Side-chain changes in a nanobody directed at a DUF1573 domain

The site on this DUF1573 domain-containing protein from Bacteroidota poses a mixed chemical problem. Short strands lie among proline-rich loops, so a binder meets nonpolar rings, exposed backbone groups and scattered charges side by side. It has to cover the nonpolar surface while giving the polar groups partners to replace the water they lose. All complexes here are models, and every outcome is a prediction drawn from them rather than a measurement.

Target sequence: MKKILFIALSLTVLFACDNKQKEGHKDENELAEELRPTADKFPVMKFDRSVVDFGKITEGDTVFHTFKFTNTGNIPLVLSAVNASCGCTTPEWTNEPVEPGKSGYIKVKFNSKYKEGKLQKTVTAYANTLPPDNTVSFKVEVLKKPVQ

Starting nanobody (VHH) sequence: QVQLVESGGGSVQAGGSLRLSCVASGDLSGDVIFGWFRQAPGKEREGVAALFRADGSTYYADSVKGRFTVSLDNAKNTVYLQMNSLKPEDTALYYCAAYVIRRRGRYNSDVPKYWGQGTQVTVSA

The two are predicted to dock like this:
Amino acid sequence: MKKILFIALSLTVLFACDNKQKEGHKDENELAEELRPTADKFPVMKFDRSVVDFGKITEGDTVFHTFKFTNTGNIPLVLSAVNASCGCTTPEWTNEPVEPGKSGYIKVKFNSKYKEGKLQKTVTAYANTLPPDNTVSFKVEVLKKPVQ
Amino acid sequence: QVQLVESGGGSVQAGGSLRLSCVASGDLSGDVIFGWFRQAPGKEREGVAALFRADGSTYYADSVKGRFTVSLDNAKNTVYLQMNSLKPEDTALYYCAAYVIRRRGRYNSDVPKYWGQGTQVTVSA
């Protein structure tokens, strides 16, 4: 048995591995900083159609549409919020993470009551993208009912 | 209401570094996304970096990855942009932005967006 050689070698190796100075773990931290997913990778919210024209409708009509998007990036896409312009829409949207290559949706509802004329409305999704605001829109012309 | 004041811009030679600061004040209640944007003459404003206060996650434009770092001092409500290895192409007016997410229900939010007045960064060859 080589007691002296084994003891000295084992203590040196164990001390280096057990040291919480993070010298070897610093290499992991350095690699993590360079490979940090948020620094080098991001989701991409790609809409099938980002602008929709509803054409002409009659005041009082309610219009529904679903904007579909695909995450064409390489990390999960997370919607944090959705806002519609003027507050006259009630968006409903995917609130689970959307994995790379998968799709999510944003539902919009437009109530034309008390509206008139050619309108363009925006819906903005706030996500872990750069920039964080992702905008889609629709156009609509609201006509008054004819007097009969 | 939220106010944003940028500072730290200036002139530097290519390869140099600058640190931009953005002091935020006012009603920052809710989830907040801080962003850095830039606009070169004759170009549209573009996103440079973003930081989500809720979880500290950060995102960068491809053109600045590995060179720029966004960070937040929560105690001072101050967002930083550390810009290293600067290039002439980084010359622009840099803006700080804050997206304040105020939830109105499960699916509805009001997200006012606030901008600073900008700070000029000029990088000479």

Residues are numbered sequentially along each chain, without an antibody numbering scheme. The starting nanobody meets the target through all three binding loops (CDR1, CDR2 and CDR3) and part of its framework. Each variant is made from and compared with the reference, the best design so far.

The first variant combines F52->Y in CDR2 with R103->H in CDR3 and ranks far lower. In the reference, F52 rests against target A127 and N128, and R103 hydrogen-bonds to the backbone of target S80. The variant yields no reliable model of the complex. The added hydroxyl may be hard to accommodate, or histidine may be too short to reach S80, but the pair does not separate these possibilities.

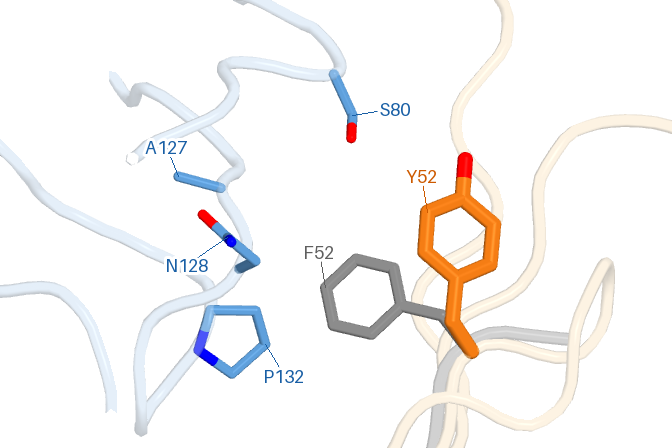
F52->Y on the reference pose near target S80, A127, N128 and P132, with the old side chain gray, the new one orange and target residues blue. Each close-up shows one of several predicted models, with close polar atoms joined by dashes; the text goes by what most predictions agree on, which may be fewer bonds.

S109->P, in CDR3, ranks far lower. The backbone of S109 hydrogen-bonds to target N83, and with proline the binding arrangement becomes uncertain. Proline restricts backbone angles and has no amide hydrogen, which may suit it poorly to a segment lying against a target strand.

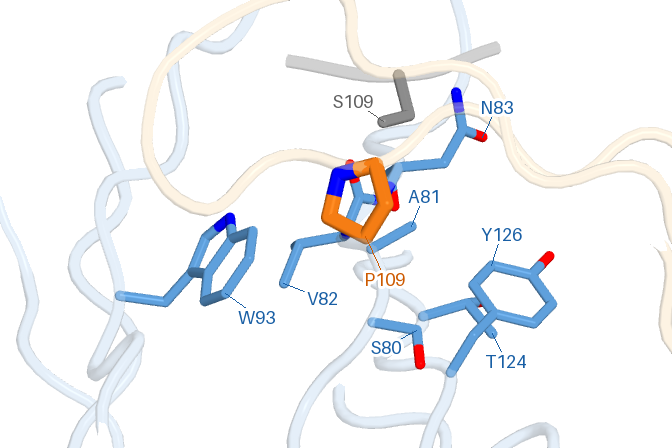
S109->P on the reference pose, beside target S80 through N83.

With Y59->E in CDR2, the design ranks higher and becomes the reference. Glutamate lies against target N128 as tyrosine did, and the nanobody's framework residue K65 gains a hydrogen bond to the backbone of target K41. The aromatic ring thus appears dispensable, and the benefit may be indirect, arising from a small adjustment nearby.

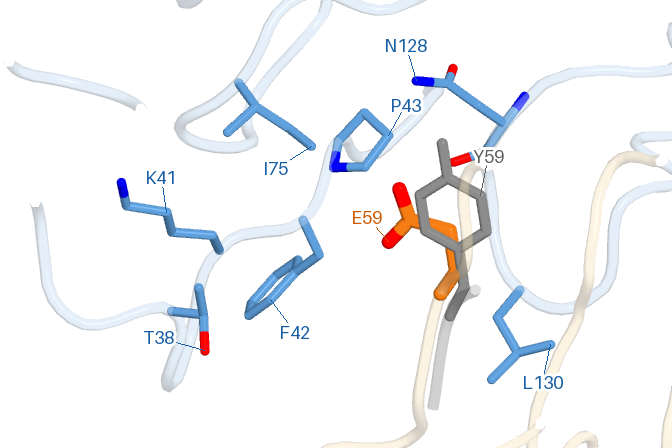
Y59->E among target K41, F42, P43 and N128.

A50->T, also in CDR2, ranks far lower. Alanine only grazes target L130 and P132, and the threonine variant cannot be placed on the target with confidence. A larger, branched side chain may be awkward in this version of the interface, although the contacts do not establish why.

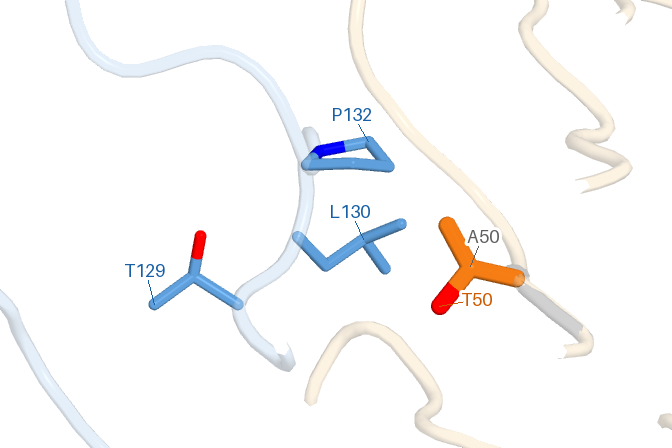
A50->T on the reference pose, facing target T129, L130 and P132.

The CDR3 change Y99->W ranks far lower. Tyrosine sits against target Y126, P132 and D133 and hydrogen-bonds to D133, serving both the nonpolar and the charged parts of this patch. Tryptophan gives no dependable pose, plausibly because its wider ring system lacks the hydroxyl and cannot reproduce that combination.

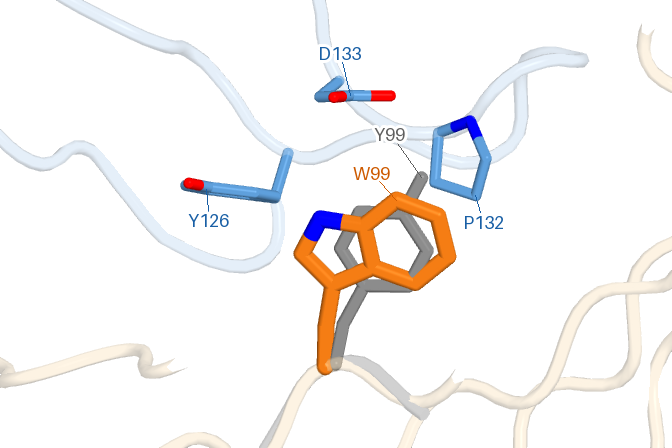
Y99->W on the reference pose, with target Y126, P132 and D133.

Making I101->V and V111->I together in CDR3 gives a variant that ranks far lower. I101 contacts target A81 and V111 contacts target Y126, while the variant has no well-defined binding mode. One change removes a single carbon and the other adds one, which suggests a close fit at one or both positions.

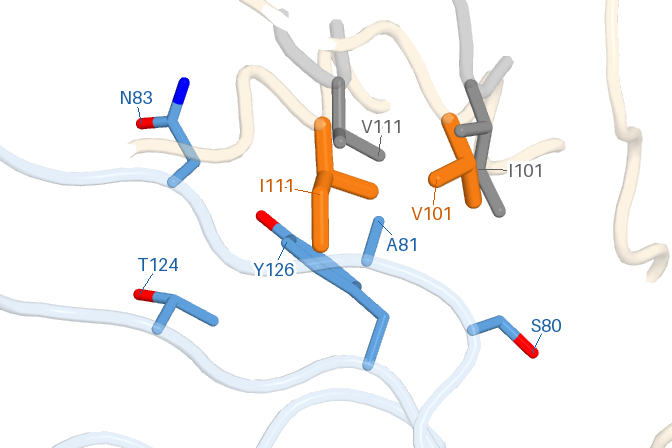
I101->V and V111->I on the reference pose, near target A81 and Y126.

S109->L ranks far lower and leaves the pose unresolved. Leucine could in principle keep the backbone hydrogen bond that serine makes to target N83. Taken with the proline result, this suggests that the position also depends on serine's small size or polarity.

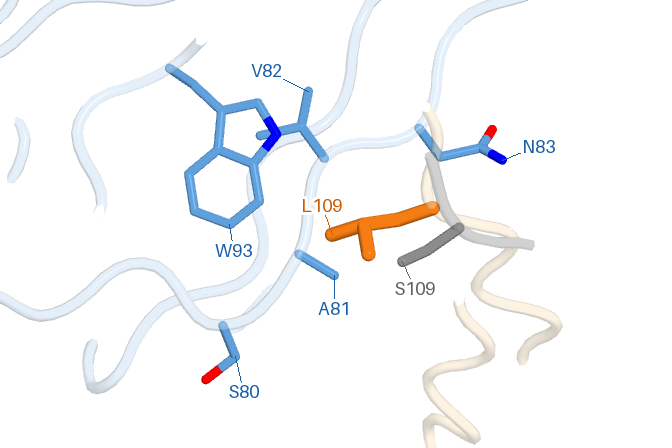
S109->L on the reference pose, next to target V82, N83 and W93.

The CDR3 pair R103->T and Y107->D ranks far lower. In the reference, R103 reaches the backbone of target S80, while Y107 lies along target P91, E92 and W93 and bonds through its own backbone to T90 and W93. No credible complex emerges for the variant. Threonine lacks arginine's reach, and aspartate replaces a broad ring with a negative charge near target E92, so either could be responsible.

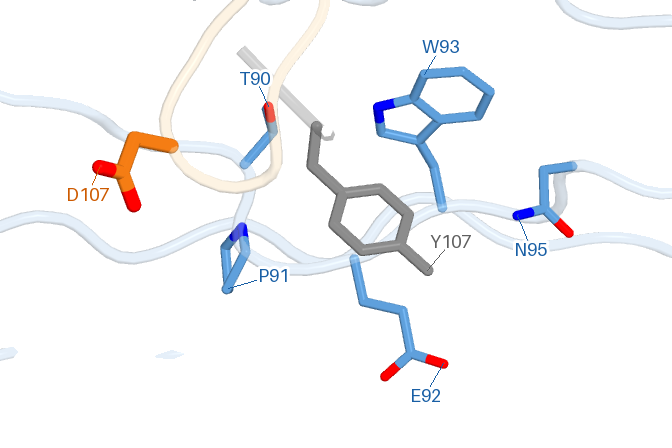
Y107->D on the reference pose, alongside target T90 through W93.

With E59->S in CDR2, the design ranks higher and replaces the reference. Where glutamate simply rested against target N128, serine hydrogen-bonds to its backbone. The bond from nanobody K65 to target K41 disappears, so it is not required for a higher rank. A short, neutral side chain with a direct polar partner probably suits this spot better than a carboxylate.

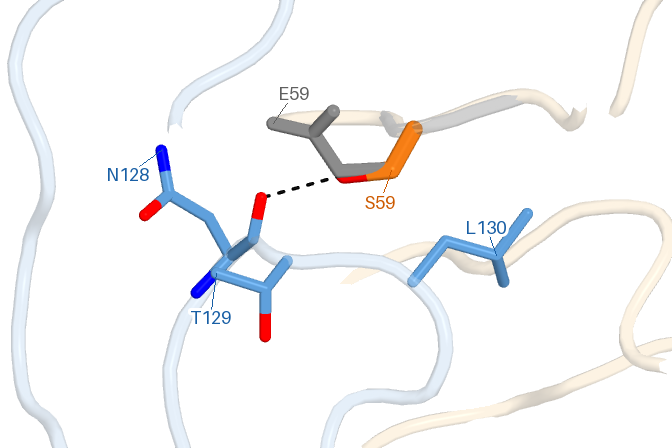
E59->S near target N128, T129 and L130, with the earlier binder laid onto the new pose.

Y99->S combined with V111->Y in CDR3 ranks far lower, with no trustworthy pose. Both original residues touch target Y126, and Y99 also contacts P132 and bonds to D133. Serine keeps a hydroxyl but probably cannot carry it as far as D133, and a ring at position 111 does not appear to replace the one removed from 99.

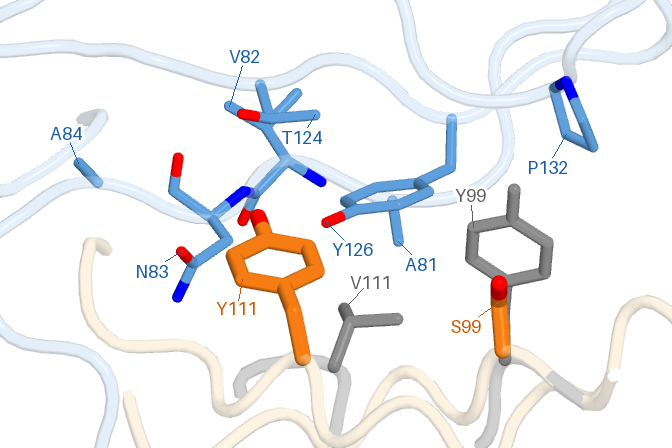
Y99->S and V111->Y on the reference pose, near target N83, Y126 and P132.

A variant carrying A50->T and S59->M in CDR2 ranks higher, and both changes are carried forward. The pose shifts, and T50 now packs against target P132, which alanine scarcely reached. M59 gives up serine's bond to target N128 and settles against F42 and P43, a nonpolar surface suited to its flexible side chain. A50->T ranked far lower with glutamate at 59, so its effect seems to depend on its surroundings. S59->M is not tested alone, and the gain belongs to the pair.

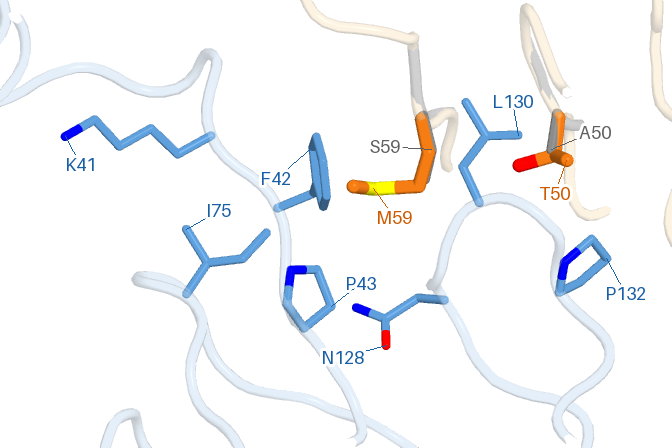
A50->T and S59->M with target F42, P43, N128 and P132, the earlier binder laid onto the new pose.

Y107->P, in CDR3, ranks far lower. The nanobody adopts a different pose in which proline touches only target P91, losing the packing against E92 and W93 and the backbone bonds to T90 and W93. Proline offers neither a broad ring face nor an amide hydrogen, so both side-chain and backbone effects are likely.

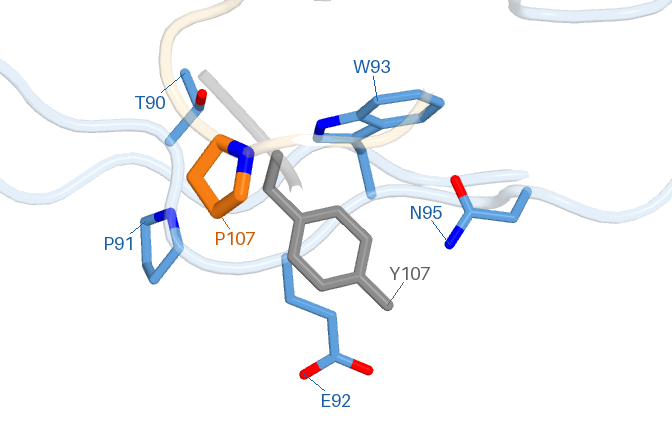
Y107->P beside target T90, P91, E92 and W93.

Together, Y107->V and V111->I in CDR3 rank far lower and produce no convincing complex. Valine retains a backbone amide at 107 but probably covers much less of target P91, E92 and W93 than tyrosine. Isoleucine again adds bulk at the position facing target Y126, so the loss cannot be assigned to the missing ring alone.

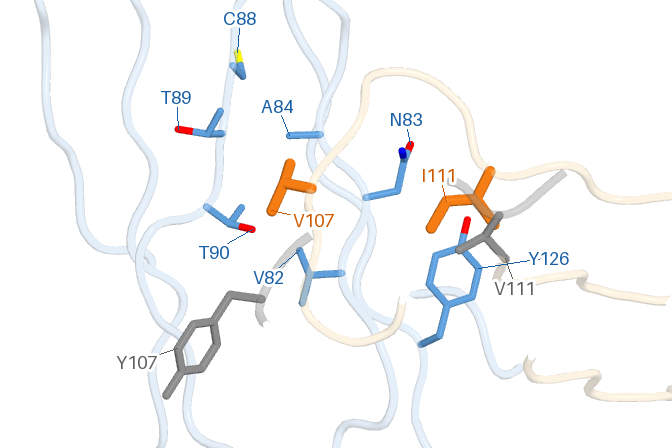
Y107->V and V111->I on the reference pose, near target T89, T90 and Y126.

The CDR1 change I33->T ranks far lower. Isoleucine packs against target P132, whereas the threonine variant has no secure placement. Threonine is similarly branched but shorter and polar, and it probably makes a poorer partner for the hydrocarbon ring of proline.

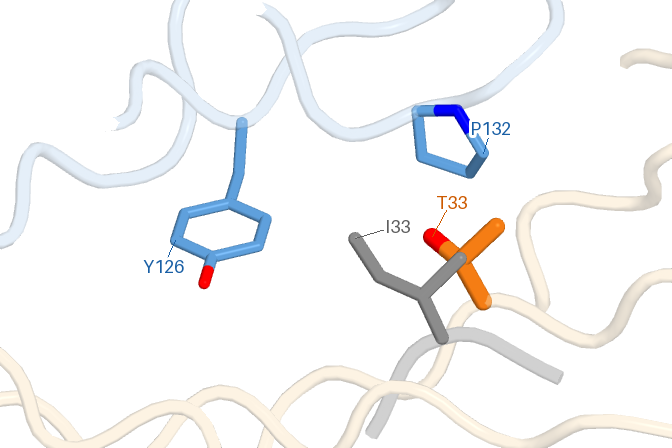
I33->T with target Y126 and P132.

N108->A with S109->P, adjacent changes in CDR3, ranks far lower. N108 hydrogen-bonds to target T90, including its backbone, while alanine only brushes V82 and N83 in a shifted pose. P109 keeps the backbone bond to target N83 but trades serine's backbone-to-backbone bond with V82 for simple packing. Nanobody Y107 also loses its contacts with target E92 and W93, and a new contact from framework K65 to target A39 does not compensate. Residues 107 to 109 therefore seem to act as a unit.

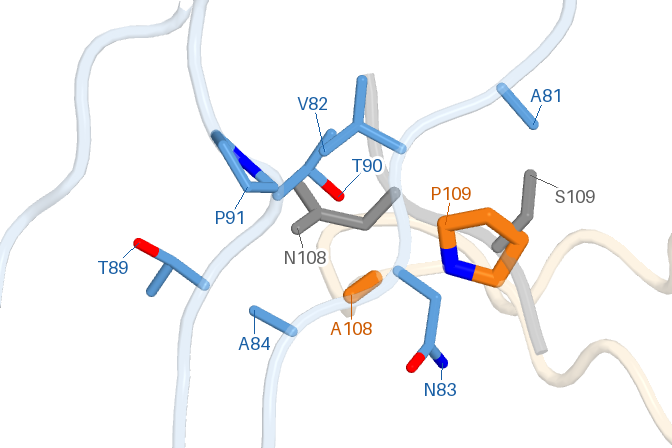
N108->A and S109->P among target V82, N83, T89 and T90.

Pairing I33->F in CDR1 with N108->T in CDR3 ranks far lower. Phenylalanine extends beyond target P132 to S80, Y126 and A127, while T108 touches A81 and loses asparagine's bonds to T90. As the pose shifts, nanobody F52 leaves target N128 and K65 meets target A39. Broader contact at 33 does not rescue the variant, perhaps because the ring displaces the nanobody or because the T90 bonds matter more.

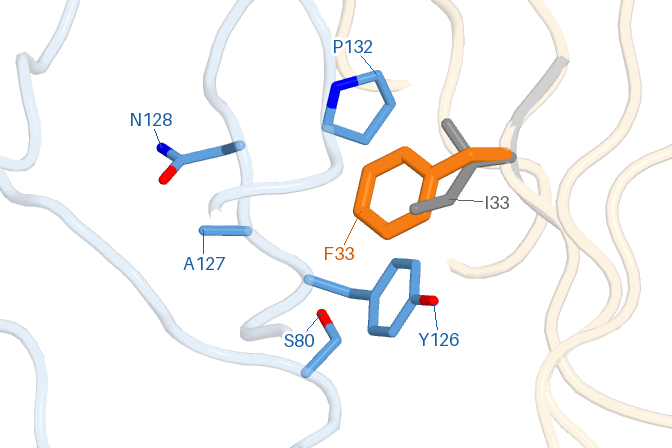
I33->F near target S80, Y126, A127 and P132, with the earlier binder laid onto the new pose.

The best design overall carries A50->T and Y59->M, the latter reached by way of glutamate and serine. It ranks far higher than the starting nanobody, and its interface is modelled with confidence.

Final nanobody sequence: QVQLVESGGGSVQAGGSLRLSCVASGDLSGDVIFGWFRQAPGKEREGVATLFRADGSTMYADSVKGRFTVSLDNAKNTVYLQMNSLKPEDTALYYCAAYVIRRRGRYNSDVPKYWGQGTQVTVSA

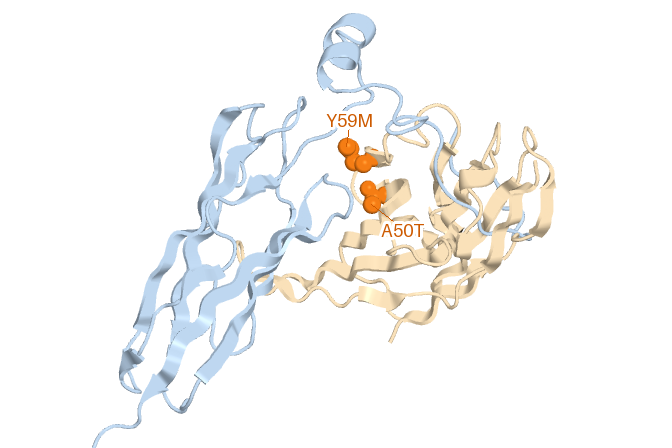
The final complex, with the target pale blue, the nanobody pale orange and the side chains that differ from the start as orange spheres.

The predictions favor a binder that surrounds target P131 and P132 with closely fitting side chains, here I33, F37, T50 and Y99. Position 99 appears to need tyrosine, whose ring meets target Y126 and P132 while its hydroxyl can reach D133, a residue that also forms a salt bridge with nanobody K113. Along the rest of CDR3, the favored pattern is an aromatic residue at 107 against target P91 to W93, asparagine at 108 bonding to T90, and a small serine at 109 whose backbone pairs with V82 and N83. Nanobody F52, I101, R103 and V111 are worth retaining, although each is changed only alongside another residue.

The room for predicted gains lies in CDR2. Position 59 accepts varied chemistry, and the preferred combination places methionine there against target F42 and P43, with threonine at 50, which should not be assumed to help alone. The models argue against proline at 107 or 109, added bulk at 99 or 109, and a smaller polar residue at 33, and they caution against giving up established hydrogen bonds in CDR3 for extra contact elsewhere.